# Reading a nanobody interface, edit by edit

The target was a DUF1508 domain-containing protein, and the binder a nanobody (VHH) of 114 residues.

Target sequence: MINTDDTLRCTQGNDFYTEGKIYKVGRIVNNKHFQILTDNNTDHWYATLDDKGIYVSFDSEVADTKRACFEKINELSNDC

Starting design: QVQLVESGGGLVQVGGSLRLSCVVSGSISYIQTMGWYRQAPGKRREMVADIFSDGTTDYAGSVKGRFTISRDNAKKTSYLQMNNVKPEDTGVYYCRLHASGGYWGQGTQVTVSS

All structures here were predicted, and all binding changes came from a computational model's assessment of those interfaces, not from measurement. Residues are numbered sequentially along each chain, not by an antibody scheme.

The starting design used all three of its CDR loops, mainly against a target strand carrying His44, Trp45 and Tyr46. In CDR1, Gln32 and Thr33 lay against that strand, while Tyr30 rested on target Phe58. In CDR2, Asp50 and Asp58 hydrogen-bonded to target Tyr46, Asp58 formed a salt bridge with target Arg27, and Phe52 covered target His33 and Tyr46. In CDR3, Arg96 paired with target Asp43, and His98 met target His44 and Trp45.

Each trial edited the binder and was compared with the baseline, the best design up to that point.

## Trial 1

Tyr30Arg + Ser100Arg left predicted binding essentially unchanged. Arg100 gained a salt bridge with target Asp15, but position 30 gave up its contact with target Phe58. The pose shifted, and binder Gln32 lost its hold on target Tyr46. Gains and losses may have cancelled, and the starting design remained the baseline.

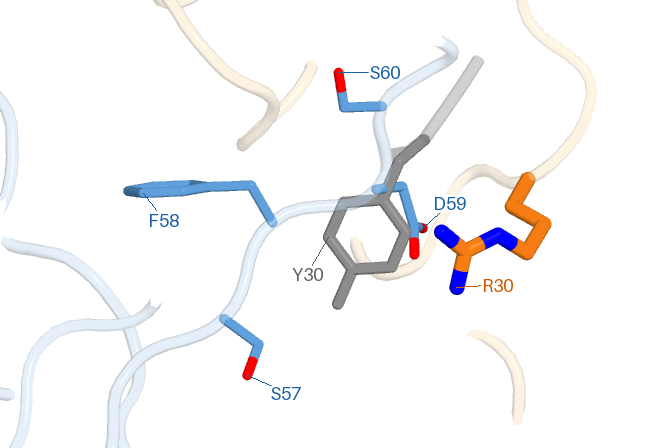
Tyr30Arg beside target Ser57, Phe58, Asp59 and Ser60, with the old side chain gray, the new one orange and target residues blue. These views use one predicted model apiece and draw its polar contacts as dashes; the description keeps to bonds found in a majority of the models.

## Trial 2

Thr33Ile + Asp50Gly + His98Thr + Gly101Asp ranked worse and was dropped. Binder Thr33 and Asp50 had contacted target Tyr46, and His98 had hydrogen-bonded to the backbone of target His44. The variant could not be placed reliably, so the loss could not be traced to any one edit.

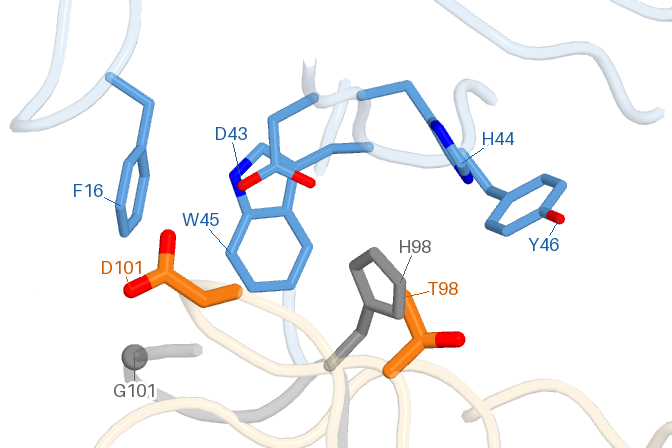
His98Thr and Gly101Asp with target Phe16, Asp43, His44, Trp45 and Tyr46.

## Trial 3

With Thr57Ser, predicted affinity stayed about level, and the baseline stood. Threonine had only grazed target Val29, and serine made no lasting contact. Binder Asp54 and Thr56 gained hydrogen bonds to target His33, without evident benefit.

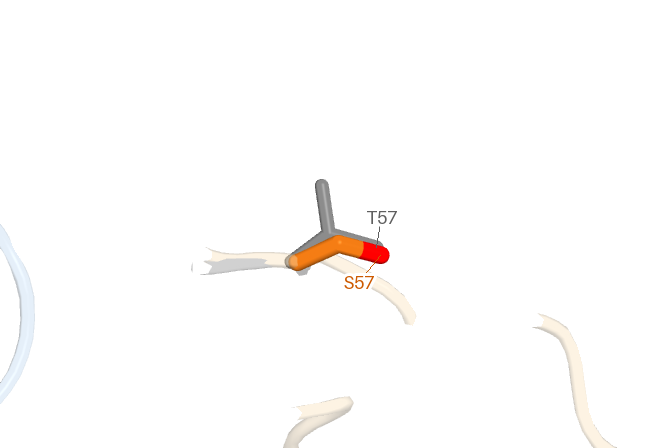
Thr57Ser, with the old binder laid onto the new pose and no target residue close enough to draw.

## Trial 4

Tyr59Asn ranked about the same and was not kept. The tyrosine had made no consistent contact with the target. The variant's pose was uncertain, so little could be learned about the asparagine.

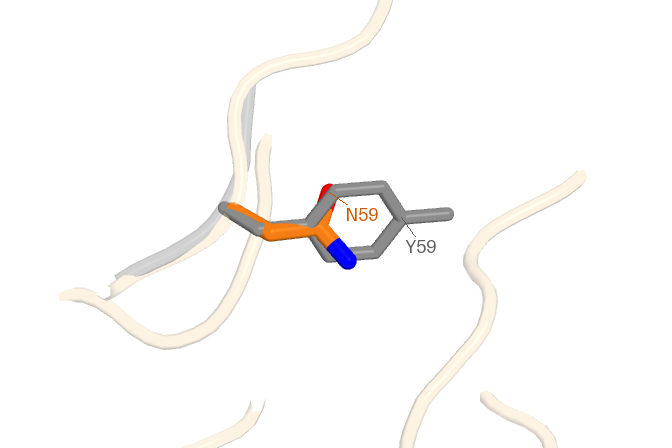
Tyr59Asn laid onto the earlier design's pose, with no target residue close enough to draw.

## Trial 5

Thr57Ala was favored by the calculation and became the baseline. Alanine, like threonine, merely brushed target Val29. The gains appeared elsewhere: binder Met47 and Asp50 reached target His44, and binder Asp58 hydrogen-bonded to target Gln35. The effect was probably indirect, perhaps a resettling of CDR2. Smaller size alone did not explain it, since serine had not helped.

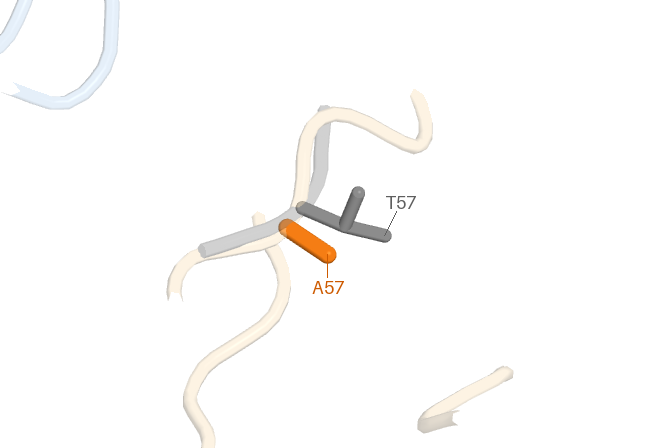
Thr57Ala, with no target residue close enough to draw.

## Trial 6

Phe52Ile + Ser53Asn + His98Arg + Ser100Ile improved predicted binding, and all four edits were carried forward. In the baseline, His98 had leaned only on target Trp45. Arg98 lay along target His44, Trp45 and Tyr46, bonded to the His44 backbone and formed a salt bridge with target Asp43. Arginine's long chain and charged tip suit an aromatic surface with an acid at its edge.

Ile100 nestled against target Phe16, Phe58 and Lys66, where serine had hardly reached. Asn53 added a hydrogen bond to target Asp59, while Ile52 kept contact with target His33 and Tyr46 but not Val29. Binder Tyr30 gained a backbone pairing with target Asp59, whereas binder Met47 and Asp50 let go of target His44. No single edit could be credited.

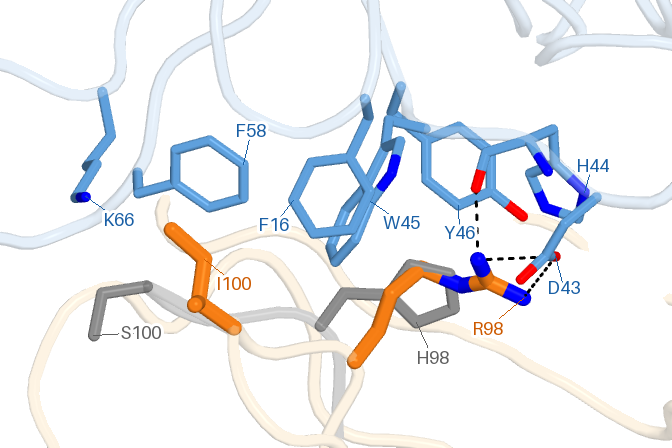
His98Arg and Ser100Ile among target Phe16, Asp43, His44, Trp45, Tyr46, Phe58 and Lys66.

## Trial 7

Ile52Leu + Asn53Ser ranked better, giving a new baseline. Leucine met the same target residues as isoleucine, His33 and Tyr46, and the restored serine gave up asparagine's hydrogen bond to target Asp59. The contacts did not explain the gain, though leucine's shape may have fitted the rings better.

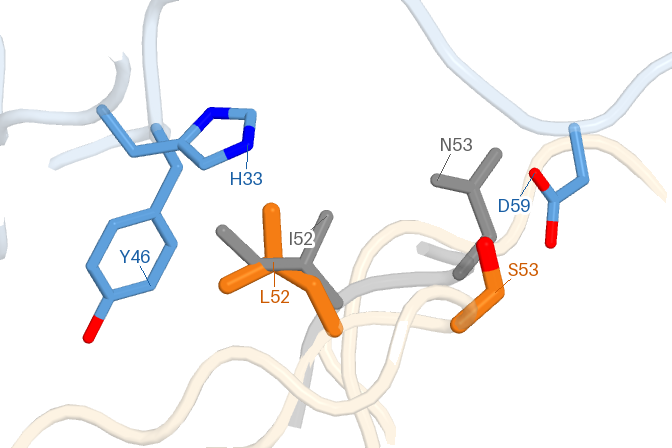
Ile52Leu and Asn53Ser with target His33, Tyr46 and Asp59.

## Trial 8

Ser53Val + Thr56Asn lowered predicted affinity and was discarded. Asn56 kept threonine's contact with target His33 and added a hydrogen bond to target Asn30. Val53 pressed against target Asp59, which serine had only skimmed. A nonpolar group beside a carboxylate can hinder its hydration, a possible cost here, although the edits were not tested separately.

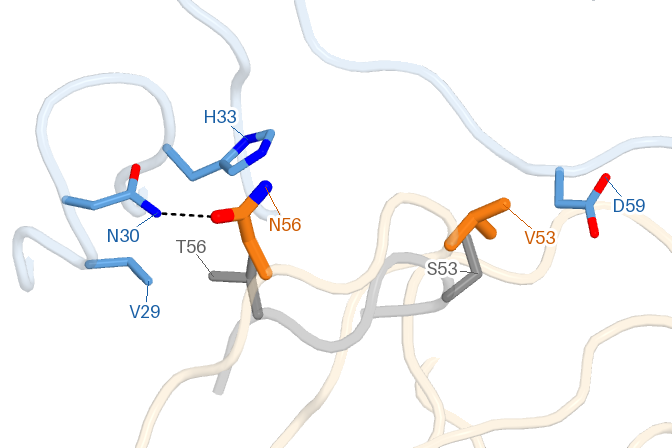
Thr56Asn and Ser53Val with target Val29, Asn30, His33 and Asp59.

## Trial 9

Tyr59Gln made no real difference to predicted binding, so tyrosine stayed. In this baseline its backbone hydrogen-bonded to target Arg27, whereas glutamine made only glancing contact. Together with trial 4, this suggested that the side chain mattered little.

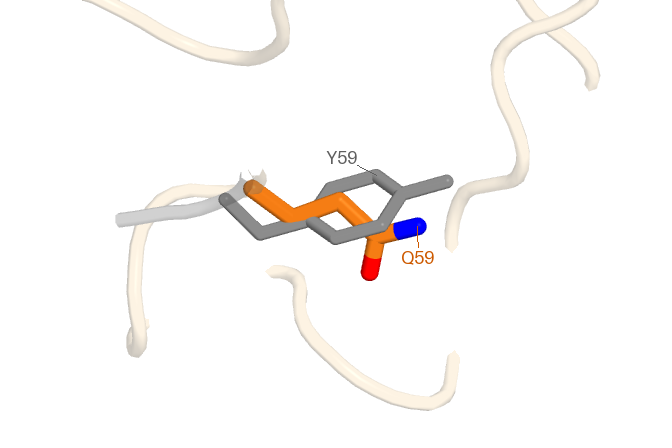
Tyr59Gln, with no target residue close enough to draw.

## Trial 10

Thr56Val + Arg96Tyr was strongly disfavored by the calculation and was not kept. Thr56 had rested on target His33, and Arg96 had paired with target Asp43. No dependable pose emerged. Tyrosine cannot form that salt bridge, a plausible cause, but the loss of threonine's hydroxyl may also have mattered.

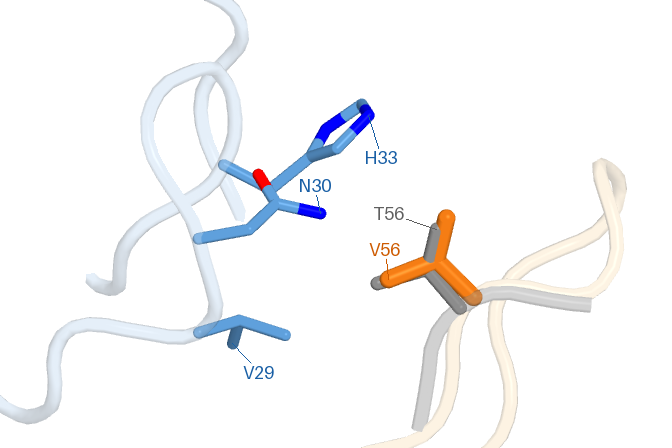
Thr56Val near target Val29, Asn30 and His33.

## Trial 11

Asp58Asn ranked far worse, leaving the baseline in place. The aspartate had formed a salt bridge with target Arg27, hydrogen-bonded to target Gln35 and Tyr46, and lain against target Val29. The variant had no trustworthy pose. Asparagine is nearly the same size, but it is neutral and replaces an acceptor oxygen with a donor group. This lone edit therefore suggested that the site needed the carboxylate itself.

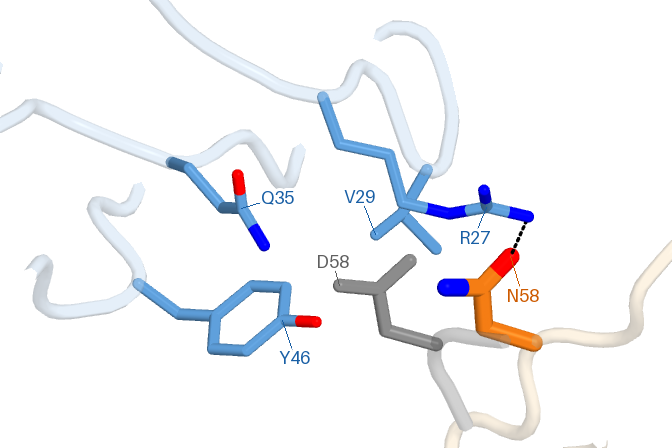
Asp58Asn with target Arg27, Val29, Gln35 and Tyr46.

## Trial 12

Predicted affinity was higher with Asp54Glu + Thr56Ser, and this design became the baseline. Glu54 kept aspartate's hydrogen bond to target His33 using a longer side chain. Position 56 exchanged its contact with that histidine for a hydrogen bond to target Asn30. Asn56 had made such a bond in the worse-ranked trial 8, so the bond alone did not guarantee a gain. The two new side chains may simply have fitted well together.

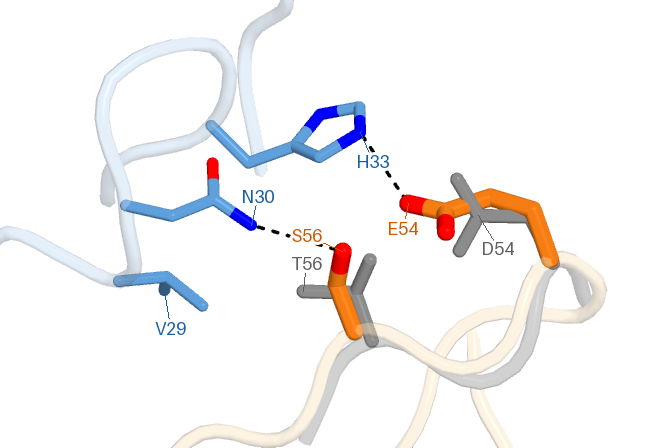
Thr56Ser and Asp54Glu with target Val29, Asn30 and His33.

## Trial 13

Gln32Asp + Glu54Arg + Ala57Gly + Arg96Ile sharply reduced predicted binding and was set aside. The binder adopted a different pose. Gln32 had bonded to the backbone of target Tyr46 and Ser57, whereas Asp32 paired with target Arg27 and bonded to Tyr46. Arg54 and Gly57 had no stable partners, and Ile96 could not retain the salt bridge to target Asp43. The new charge pair evidently did not repay the losses.

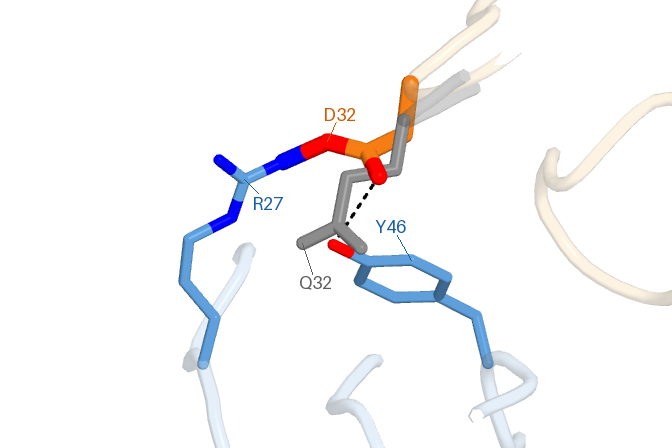
Gln32Asp with target Arg27 and Tyr46, the old binder laid onto the new pose.

## Trial 14

Ser56Gly + Ala57Ser + Asp58Ser + Arg98Asn ranked far below the baseline, which was retained. The edits removed the side chains that had bonded to target Asn30 and Arg27, along with the arginine spanning target Asp43 to Tyr46. The pose could not be established. Losing binder Asp58 might have sufficed, given trial 11.

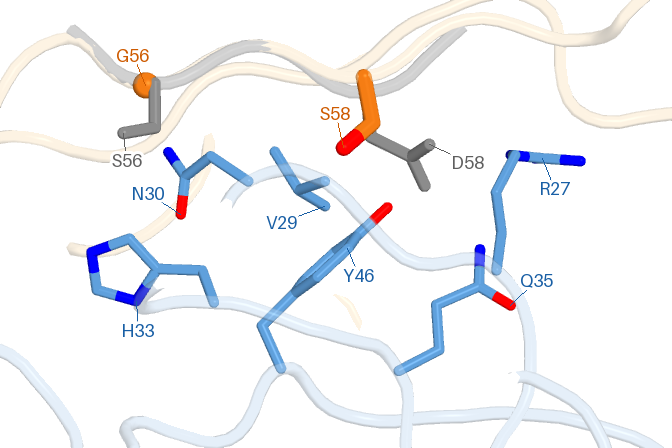
Asp58Ser and Ser56Gly laid onto the earlier design's pose, with target Arg27, Asn30, His33, Gln35 and Tyr46.

## Trial 15

Leu52Tyr gave much lower predicted affinity, and leucine was kept. In this baseline leucine lay against target His33, and tyrosine touched Tyr46 as well. However, the pose shifted. Binder Thr33 lost its contact with target Tyr46 and binder Asp50 its hydrogen bond, while binder Tyr30 moved toward target Asp15 and Phe16. Phenylalanine had occupied position 52 at the start, so a ring was not inherently excluded. The added hydroxyl, or a ring in this remodelled interface, may have been hard to accommodate.

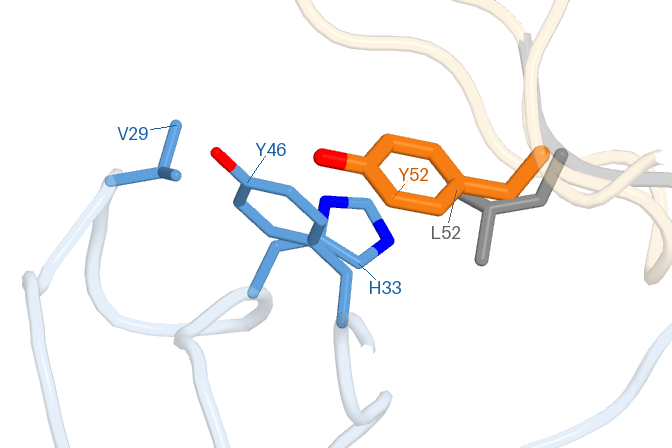
Leu52Tyr with target Val29, His33 and Tyr46, the old binder laid onto the new pose.

## Trial 16

The calculation heavily disfavored Asp58Asn + Ile100Leu, and the baseline held. The variant could not be positioned with confidence, leaving it unknown whether leucine could replace isoleucine against target Phe16, Phe58 and Lys66. Removing the charge opposite target Arg27 had already been very costly alone, and probably masked any effect of the leucine.

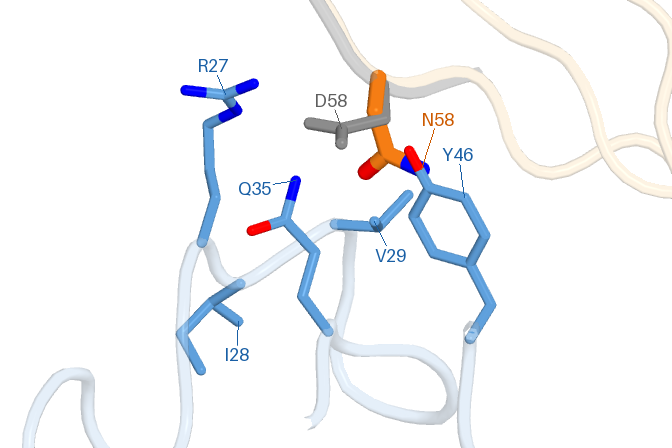
Asp58Asn laid onto the earlier design's pose, with target Arg27, Val29, Gln35 and Tyr46.

## Trial 17

Asp50Leu + Ser53Tyr + Asp58Asn + Arg96Leu greatly reduced predicted binding and was dropped. The original side chains had hydrogen-bonded to target Tyr46 and Asp59 and formed salt bridges with target Arg27 and Asp43. No credible pose was found. With Asp58Asn again present, the other edits could not be judged.

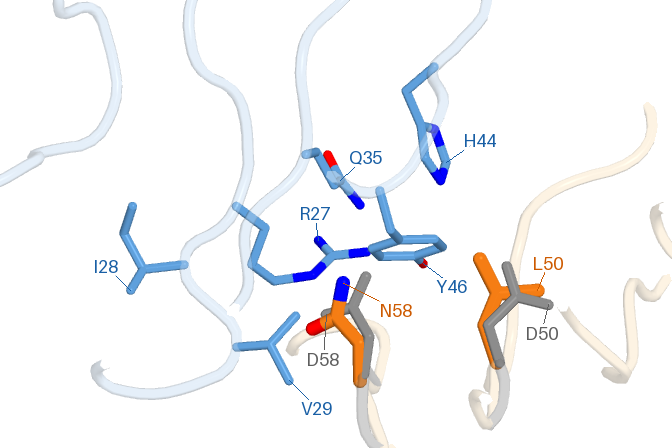
Asp58Asn and Asp50Leu laid onto the earlier design's pose, with target Arg27, Gln35, His44 and Tyr46.

## Trial 18

Tyr30Ile + Ser56His + Tyr59Lys + Ile100Pro ranked much worse and was not adopted. Ile30 still touched target Phe58 and Val62, but lost tyrosine's reach to Ser60 and Lys66 and its backbone pairing with Asp59. Pro100 likewise lost target Lys66. His56 preserved the bond to target Asn30, while Lys59 lost the backbone bond to target Arg27. Thinner coverage of the loop around target Phe58 was one plausible cause.

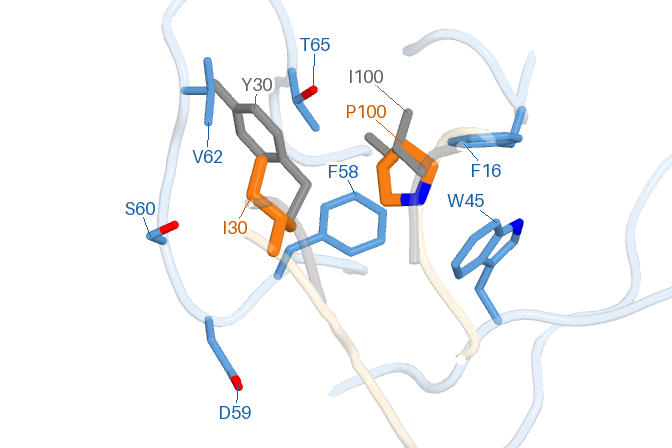
Tyr30Ile and Ile100Pro with target Phe16, Trp45, Phe58, Asp59, Ser60 and Val62.

## Trial 19

With Ile31Tyr + Ala99Leu, predicted affinity was far lower, and neither edit was kept. Tyr31 retained the backbone bond to target Asp59 and added contact with it, while Leu99, like alanine, scarcely reached target Trp45. Binder Ile28 gained bonds to target Glu61, but binder Tyr30 lost target Ser60 and Lys66, and binder Asp50 lost its bond to target Tyr46. The bulkier residues may have displaced more valuable contacts than they created.

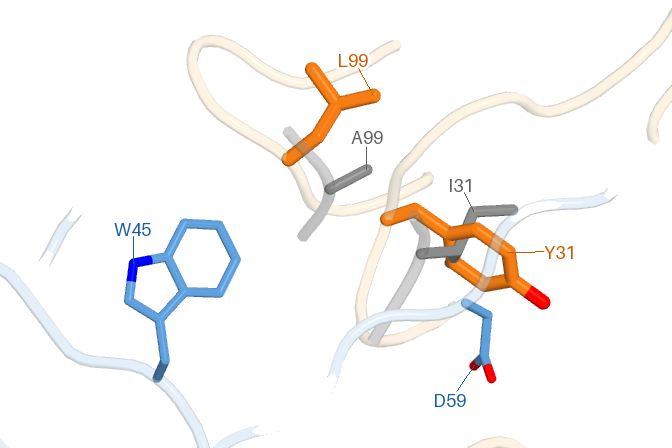
Ile31Tyr and Ala99Leu with target Trp45 and Asp59.

## What this target wants from a binder

The best design came from trial 12. It carried Phe52Leu + Asp54Glu + Thr56Ser + Thr57Ala + His98Arg + Ser100Ile, ranked far better than the start and had a confidently predicted interface.

Final design: QVQLVESGGGLVQVGGSLRLSCVVSGSISYIQTMGWYRQAPGKRREMVADILSEGSADYAGSVKGRFTISRDNAKKTSYLQMNNVKPEDTGVYYCRLRAIGGYWGQGTQVTVSS

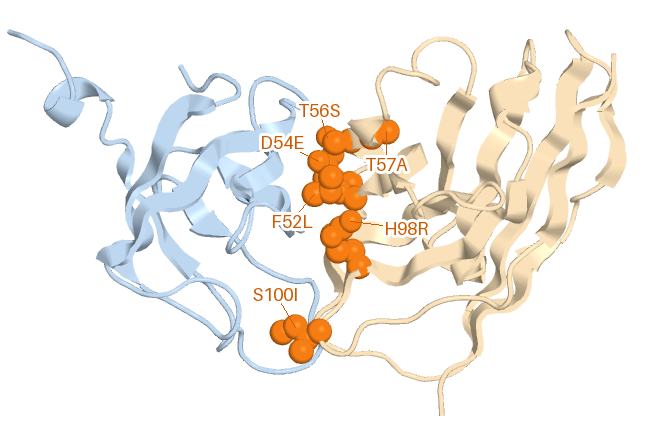
The whole final complex, with the target pale blue, the binder pale orange and side chains that differ from the start as orange spheres.

The predictions favored complementary charges on either side of the target's aromatic strand. The clearest requirement was binder Asp58, facing target Arg27, Gln35 and Tyr46. The best design also set Arg96 and Arg98 against target Asp43, although neither was tested alone.

Between these charges, binder Gln32, Thr33 and Asp50 held target Tyr46, and several strongly disfavored variants disturbed that arrangement. Binder Tyr30 and Ile100 supplied aromatic and aliphatic surface around target Phe58 and Lys66, with the CDR1 backbone bonding to target Asp59.

In CDR2, the calculation favored leucine at 52 and glutamate at 54 against target His33, small polar serines at 53 and 56, and alanine at 57. Only the alanine's benefit was isolated, and position 59 appeared tolerant.

The predictions argued against neutralizing binder Asp58 or placing tyrosine at 52. Less directly, they argued against replacing Arg96 or enlarging positions 31 and 99 together. New contacts tended not to help when they came at the expense of the hold on target Tyr46.